The target was a haloacid dehalogenase from an unclassified Rhodococcus, and the binder was a helical minibinder of 66 residues.

Target sequence: MTSDLVMVDLDGTLLDRDAAFRRSVQRFVHVHRLGEPAAQWIMNLDDDGYTPRAQIADALTAEFPMLRPTDCWALLDEGGSEDIEISESVVAALNCIRAAGRHVVIVSNGPTAMQERKIHRTGLNAIVDGWVISQSEGISKPNPEIFRRSAAKVGAEVPGAWMIGDNAESDIRAAQLIGCRTSWISRGREWPHTDFQPTRVDDDVSDALLATERRSRAIQ

Starting binder sequence: SREEIEELVRLAVRTNKDYILKKVDEGDEEQLEKFAEFFYQEQFKDLGISLEELKKLVREAIEELQ

In silico complex, binder last:
Amino acid sequence: MTSDLVMVDLDGTLLDRDAAFRRSVQRFVHVHRLGEPAAQWIMNLDDDGYTPRAQIADALTAEFPMLRPTDCWALLDEGGSEDIEISESVVAALNCIRAAGRHVVIVSNGPTAMQERKIHRTGLNAIVDGWVISQSEGISKPNPEIFRRSAAKVGAEVPGAWMIGDNAESDIRAAQLIGCRTSWISRGREWPHTDFQPTRVDDDVSDALLATERRSRAIQ
Amino acid sequence: SREEIEELVRLAVRTNKDYILKKVDEGDEEQLEKFAEFFYQEQFKDLGISLEELKKLVREAIEELQ
């Protein structure tokens, strides 16, 4: 019935990918002398990482003819991982719930090489129990199979597990449909749906992580 | 140009060298194939190079890492 599994998204949840990407963009704009407004233009184009990177590359070279394709792809391949950081509170929360018996598995849509680079650079590889990345699996959120494969990493079942994420559809709706409890990481946004609600709304992922522990401690 | 394509391939491989070298060490040819196929679909398919040509360039770039 109750699962010890905590599934957690990477970008926009455990890691502030957009803040790291913005720092890379600011450096890129400065180095290539694109002008101050260009940074926000690039961030809008990126659309929190949802815009296909080839479209971003094409738009950059069309708008700024001095840029070479290799300039654009250097930004797109490394941006968001060069300056990626994890907060001490998130590290502490992960350690705390794992010490309390939770199994933590990262579930991420994205290119495997990029996502693993972020996991290793931040030390997440040493403080989670595994990860499942859509490129390696050949399936992505919201396909329920990716959550089942995540549970399999730690010998758990999906019903009664937690899913913590920042995407209302691919993280929250998808996980609830297969029996998970959910925490939506708002990051100052308002919940965008009226037809369903997450189990919790948390602005800070460390609070969401620690909340998974409460039921276990009550038993003990 | 072909030269630009080769530069982009080297960039993609260098940027992801830790991942690639790990998969080479593990002998995980399937994941190395998926890496090449991902970059083909995302970056190279409209540049006038075939997937097989791209795989060859990727293998050459990987050899340069070693």

The site was mostly helical. On the target it included a nonpolar patch around P69, T70, W73 and A74, the charged residues R53, R68, D77 and E78, a stretch from P111 to R117, and Q135 and S136. All structures and binding effects described here came from computation rather than experiment. Each candidate was one edit away from the parent, meaning the best design up to that point, and was compared with it.

The first candidate, L11→W, underperformed in silico. In the parent, L11 on the binder's first helix lay against target T70, W73 and A74. With tryptophan there, no reliable binding pose emerged, which suggested that the patch could accommodate a leucine but not a broad, rigid indole.

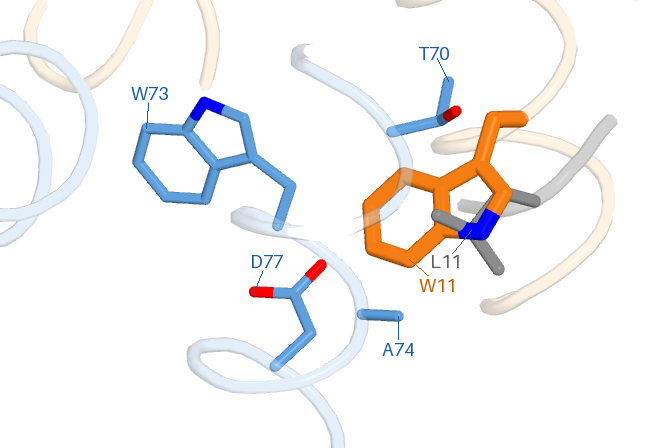
L11→W near target T70, W73, A74 and D77, with the old side chain gray, the new one orange and target residues blue. In every panel, a dashed line is a polar contact in that particular model; only those that persist from model to model count as bonds in the text.

With F39→V, on the second helix, predicted affinity decreased. The binder's F39 had only grazed target R53 and D77, yet the valine variant could not be placed with confidence. Such light contacts explained little, although a short, β-branched side chain may have supported the helix less well.

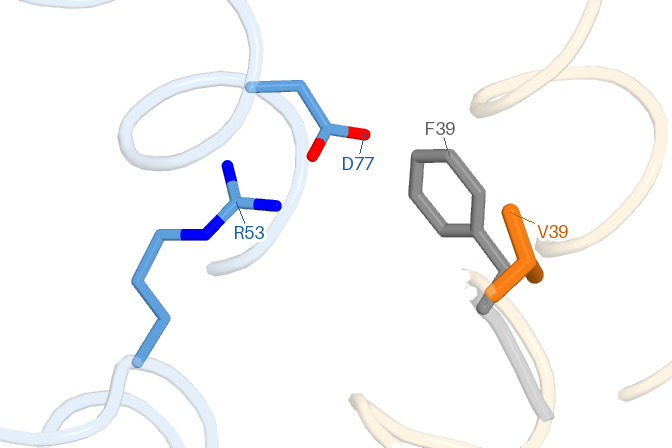
F39→V laid onto the parent's pose, beside target R53 and D77.

Predicted binding was reduced by E42→T. The binder's glutamate had rested against target R53 and W73 and formed a salt bridge with R53. Threonine has neither the reach nor the charge for that role, a plausible reason why the modelled pose became uncertain.

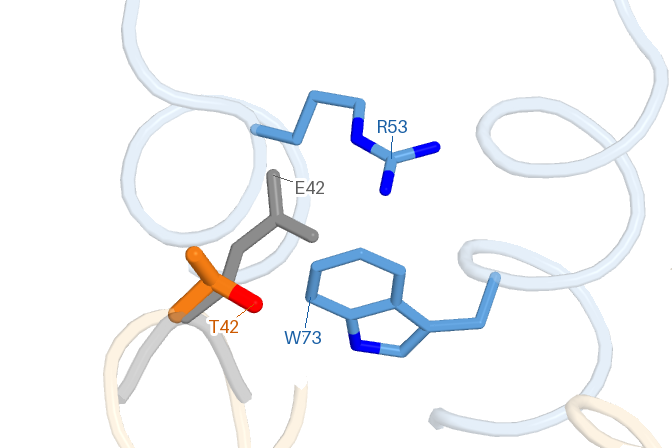
E42→T laid onto the parent's pose, with target R53 and W73.

The candidate carrying A12→L outperformed the parent in silico. Both alanine and leucine made only marginal contact with target D77, and the changes appeared elsewhere. Binder F38 gained packing on target G110, and F39 on P111. Meanwhile, binder N16 lost its hydrogen bond to R117, Y19 its packing on E116, and E42 its packing on R53. The larger side chain may have adjusted how the helices sat on the site. This candidate became the parent.

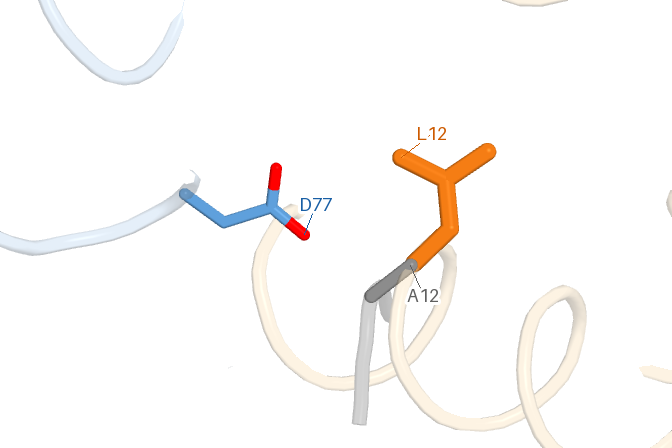
A12→L next to target D77.

N16→F sharply reduced predicted binding. In the parent, N16 on the first helix packed against target A113, whereas the phenylalanine variant had no dependable pose. The ring was evidently hard to accommodate in this particular parent, but the contacts did not show why.

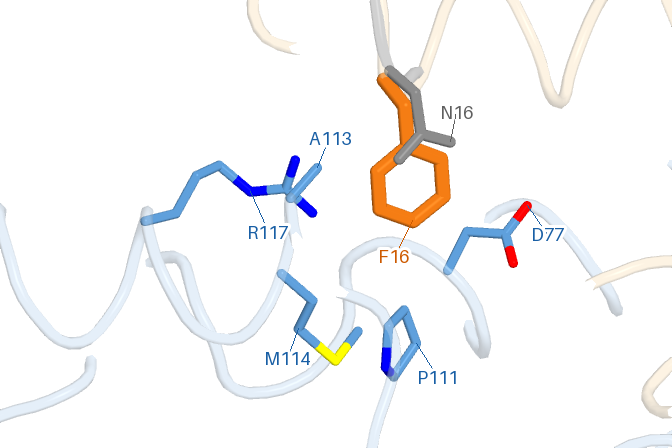
N16→F laid onto the parent's pose, among target D77, P111, A113, M114 and R117.

For F35→S, predicted affinity fell. The phenylalanine, on the second helix, had only brushed target Q135, and serine made a hydrogen bond to it. However, the contacts of binder F38 with G110 and of F39 with P111 disappeared, while those lost with A12→L returned. The ring may have helped to position the helices in a way that the new hydrogen bond could not replace.

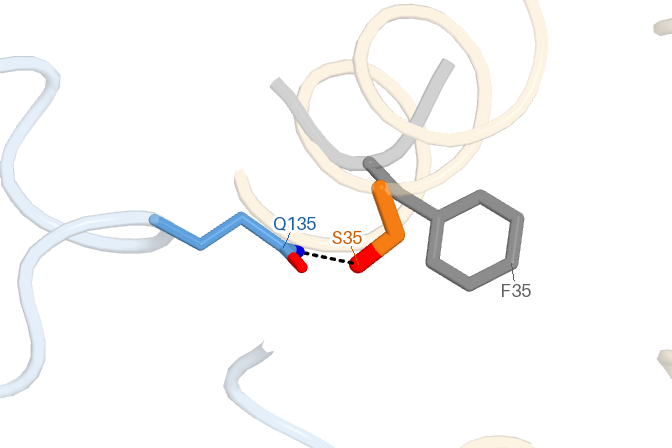
F35→S beside target Q135.

L8→I underperformed in silico. Leucine on the first helix had covered target P69, T70 and W73, but isoleucine reached only W73. Binder E42 also lost its salt bridge to R53, although N16 and Q43 gained hydrogen bonds to R117 and D77, respectively. The two side chains are isomers, so shape probably mattered: branching nearer the backbone left part of the patch uncovered.

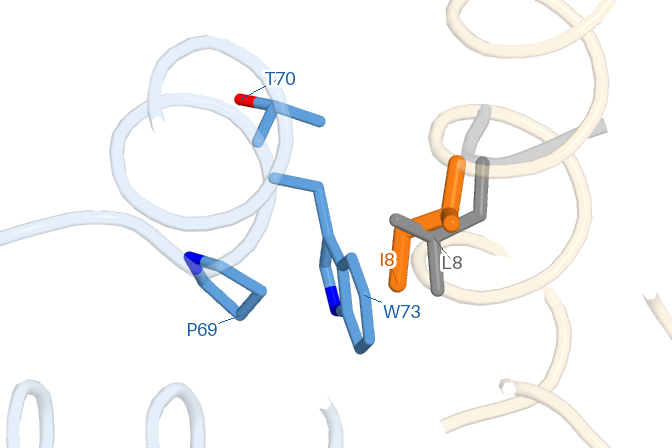
L8→I against target P69, T70 and W73.

Predicted affinity decreased with Q31→G. This glutamine on the second helix had packed on target S136 and hydrogen-bonded to both its side chain and its backbone. Glycine kept no steady contact, and binder K34 lost its own bond to the S136 backbone, while F38 left G110. A salt bridge from binder K22 to E116 and packing of F35 on A113 did not compensate. Losing a polar anchor and making the helix more flexible could both have contributed.

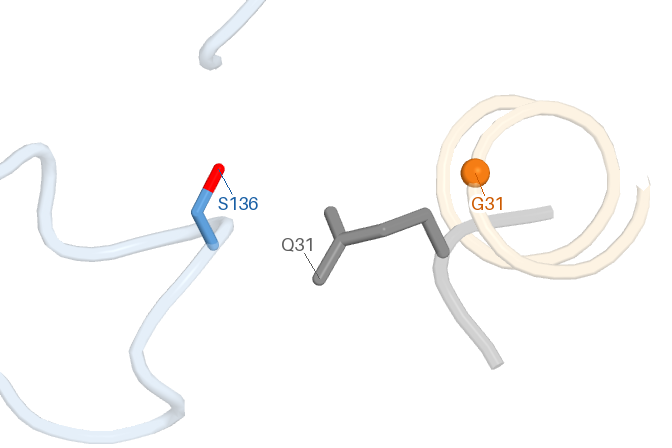
Q31→G near target S136.

The edit F35→Y caused a large drop in predicted binding. It added only a hydroxyl to a ring that hardly touched target Q135, yet no trustworthy pose remained. Taken with the serine result, this suggested that the position preferred a wholly nonpolar side chain, though its target contacts did not account for the size of the effect.

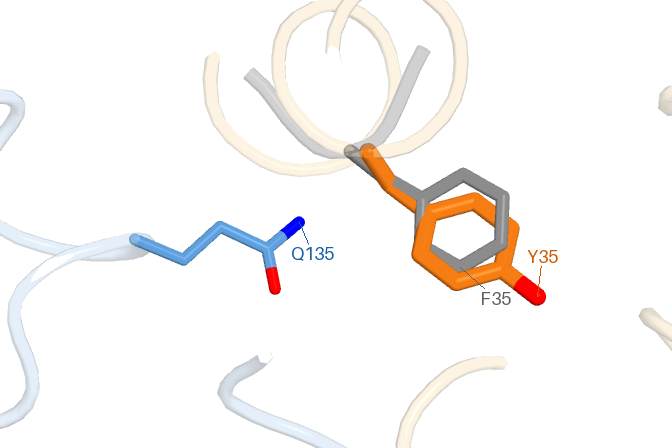
F35→Y beside target Q135.

With F39→R, predicted affinity increased greatly. Phenylalanine had packed on target P111, whereas arginine formed a salt bridge with target D77. Binder T15 also exchanged its packing on D77 for a hydrogen bond. The new positive charge lay close to target R53, but pairing with the aspartate apparently outweighed that repulsion. Valine, tried here earlier, had offered neither length nor charge. The arginine was carried forward alongside L12.

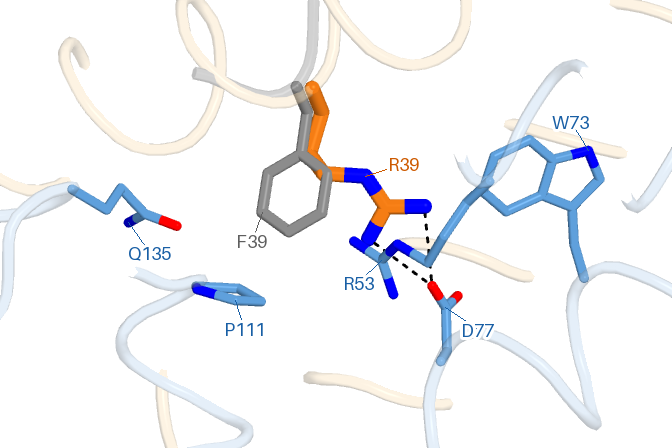
F39→R among target R53, W73, D77, P111 and Q135.

N16→Y improved predicted binding. In this parent the asparagine made only glancing contact with target D77, A113 and R117. Tyrosine packed against all of them and against M114, and it hydrogen-bonded to D77. Binder T15 lost its hydrogen bond to D77, and E42 gained packing on W73. Fuller coverage was one possible explanation, but phenylalanine had fared badly here before R39 arrived, so a ring alone was no guarantee. The new parent carried L12, Y16 and R39.

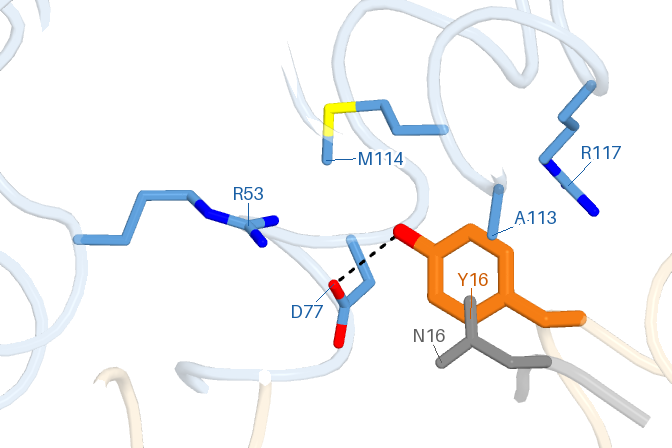
N16→Y with target R53, D77, A113, M114 and R117.

The candidate with T15→K underperformed by a wide margin in silico. Threonine on the first helix had packed on target D77 and made a backbone hydrogen bond to R117. Lysine retained only the packing. Binder Y19 lost contact with E116 and F35 with A113, despite new contacts from Q31 to the S136 backbone and from F38 to G110. No salt bridge to D77 or E78 appeared, and a long cation may have been unwelcome so near target R117.

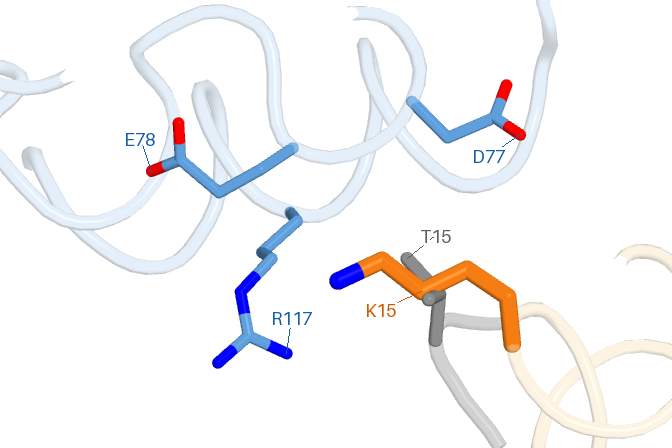
T15→K near target D77, E78 and R117.

Predicted binding was essentially unchanged by K34→E. Lysine and glutamate alike only skimmed target Q135 and S136 from the second helix. Since even a charge reversal made little difference, this position seemed to contribute little in the current parent, which kept its lysine.

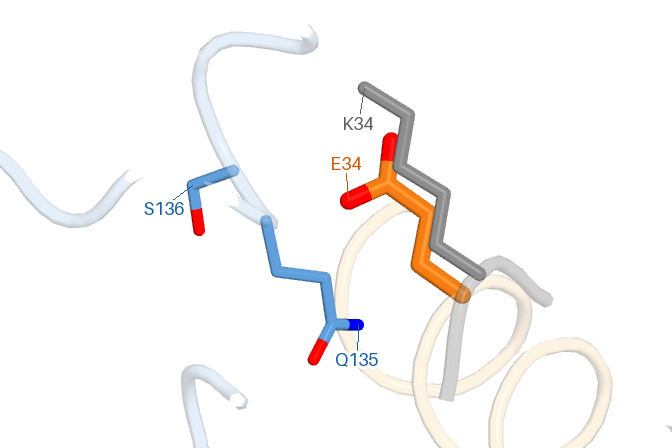
K34→E beside target Q135 and S136.

Q31→N performed on a par with the parent in silico. The shorter amide preserved the hydrogen bond to target S136, and binder K23 gained a salt bridge to E116. In contrast to glycine, either amide could supply the polar contact, which probably explained the tolerance. Glutamine stayed.

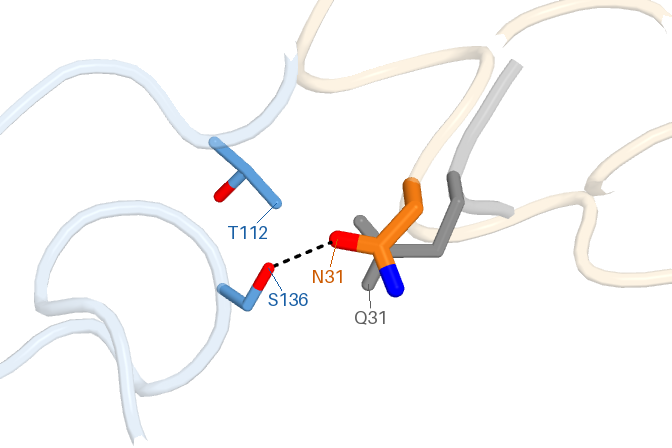
Q31→N with target T112 and S136.

Predicted affinity held about level with Y16→F, and the edit was not adopted. Phenylalanine kept the packing on target D77, A113, M114 and R117 but could not hydrogen-bond to D77, so that bond appeared dispensable. This candidate differed from the earlier N16→F candidate only in having arginine at binder position 39. The same residue could therefore fare very differently depending on its neighbours.

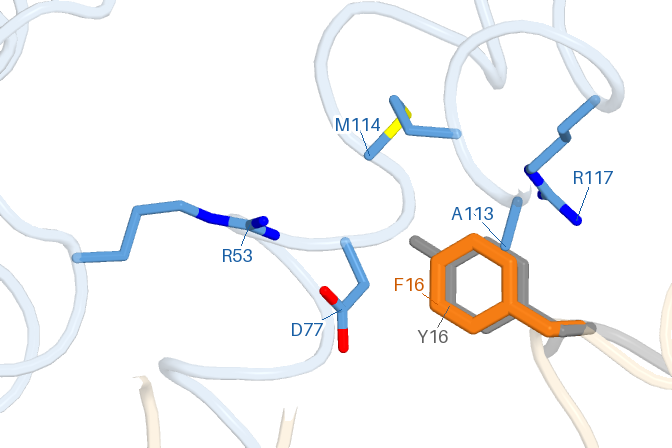
Y16→F among target R53, D77, A113, M114 and R117.

Y16→A also left predicted binding about the same. Alanine gave up the tyrosine's hydrogen bond and broad packing, retaining only a light touch on target A113. Binder T15, Q31 and F38 gained contacts with E78, the S136 backbone and G110, respectively, while Y19, F35 and E42 lost packing on E116, A113 and R53. The ring was thus not essential. The earlier gain may have owed something to removing asparagine, a poor helix former, but the contacts did not settle this. Tyrosine was retained.

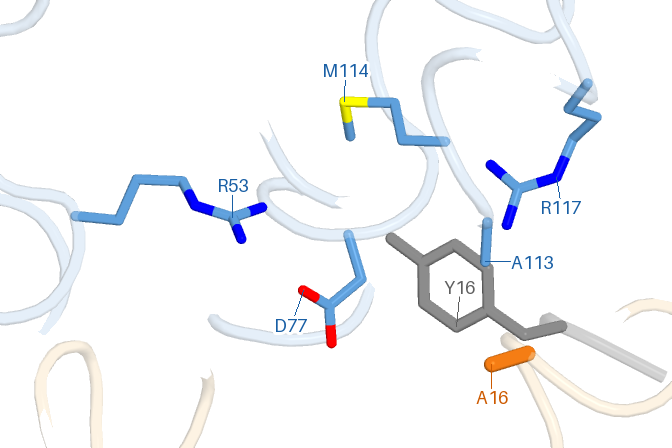
Y16→A with target R53, D77, A113, M114 and R117.

With K23→Q, predicted affinity showed no clear change. Neither side chain at this first-helix position held a steady contact with the target. Binder K22 gained a salt bridge to target E116 without evident benefit, and the parent was kept.

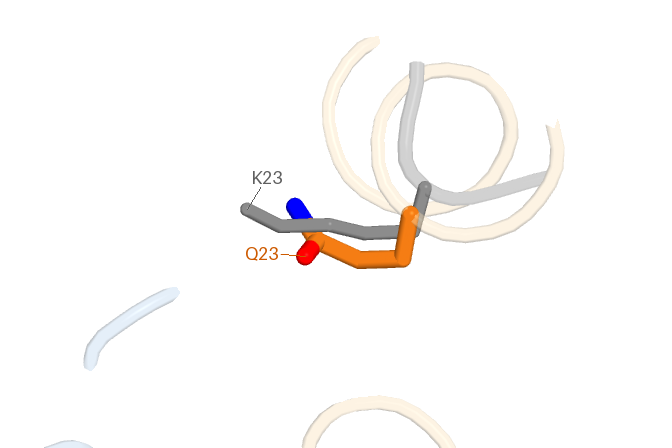
K23→Q, with no target residue close enough to be drawn.

The best design overall was A12→L/N16→Y/F39→R. It far outperformed the starting binder in silico, and its interface was modelled with confidence.

Final binder sequence: SREEIEELVRLLVRTYKDYILKKVDEGDEEQLEKFAEFRYQEQFKDLGISLEELKKLVREAIEELQ

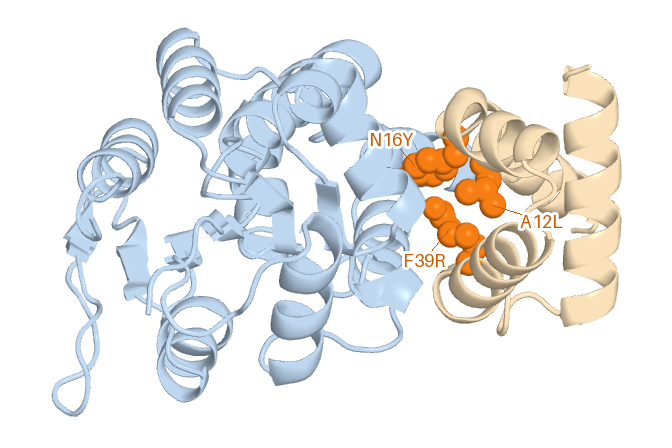
The whole final complex, with the target pale blue, the binder pale orange and the side chains that differ from the start as orange spheres.

For this target, the predictions favored leucines at binder positions 8 and 11 over the patch around target T70 and W73, bordered by a salt bridge from binder E7 to R68. They favored complementary charges on the second helix, with R39 pairing with target D77, the largest single gain, and E42 with target R53. Threonine suited binder position 15, an amide at 31 served target S136, and leucine at 12 and phenylalanine at 35 seemed to help mostly indirectly. Binder Y19 and F38 packed around target P111 to A113 but were never varied. With R39 present, position 16 accepted tyrosine, phenylalanine or alanine, and positions 23 and 34 tolerated the edits tried. The predictions argued against tryptophan at 11, β-branched residues at 8, 39 and 42, lysine at 15, glycine at 31, hydroxyl-bearing side chains at 35, and phenylalanine at 16 while 39 was still phenylalanine.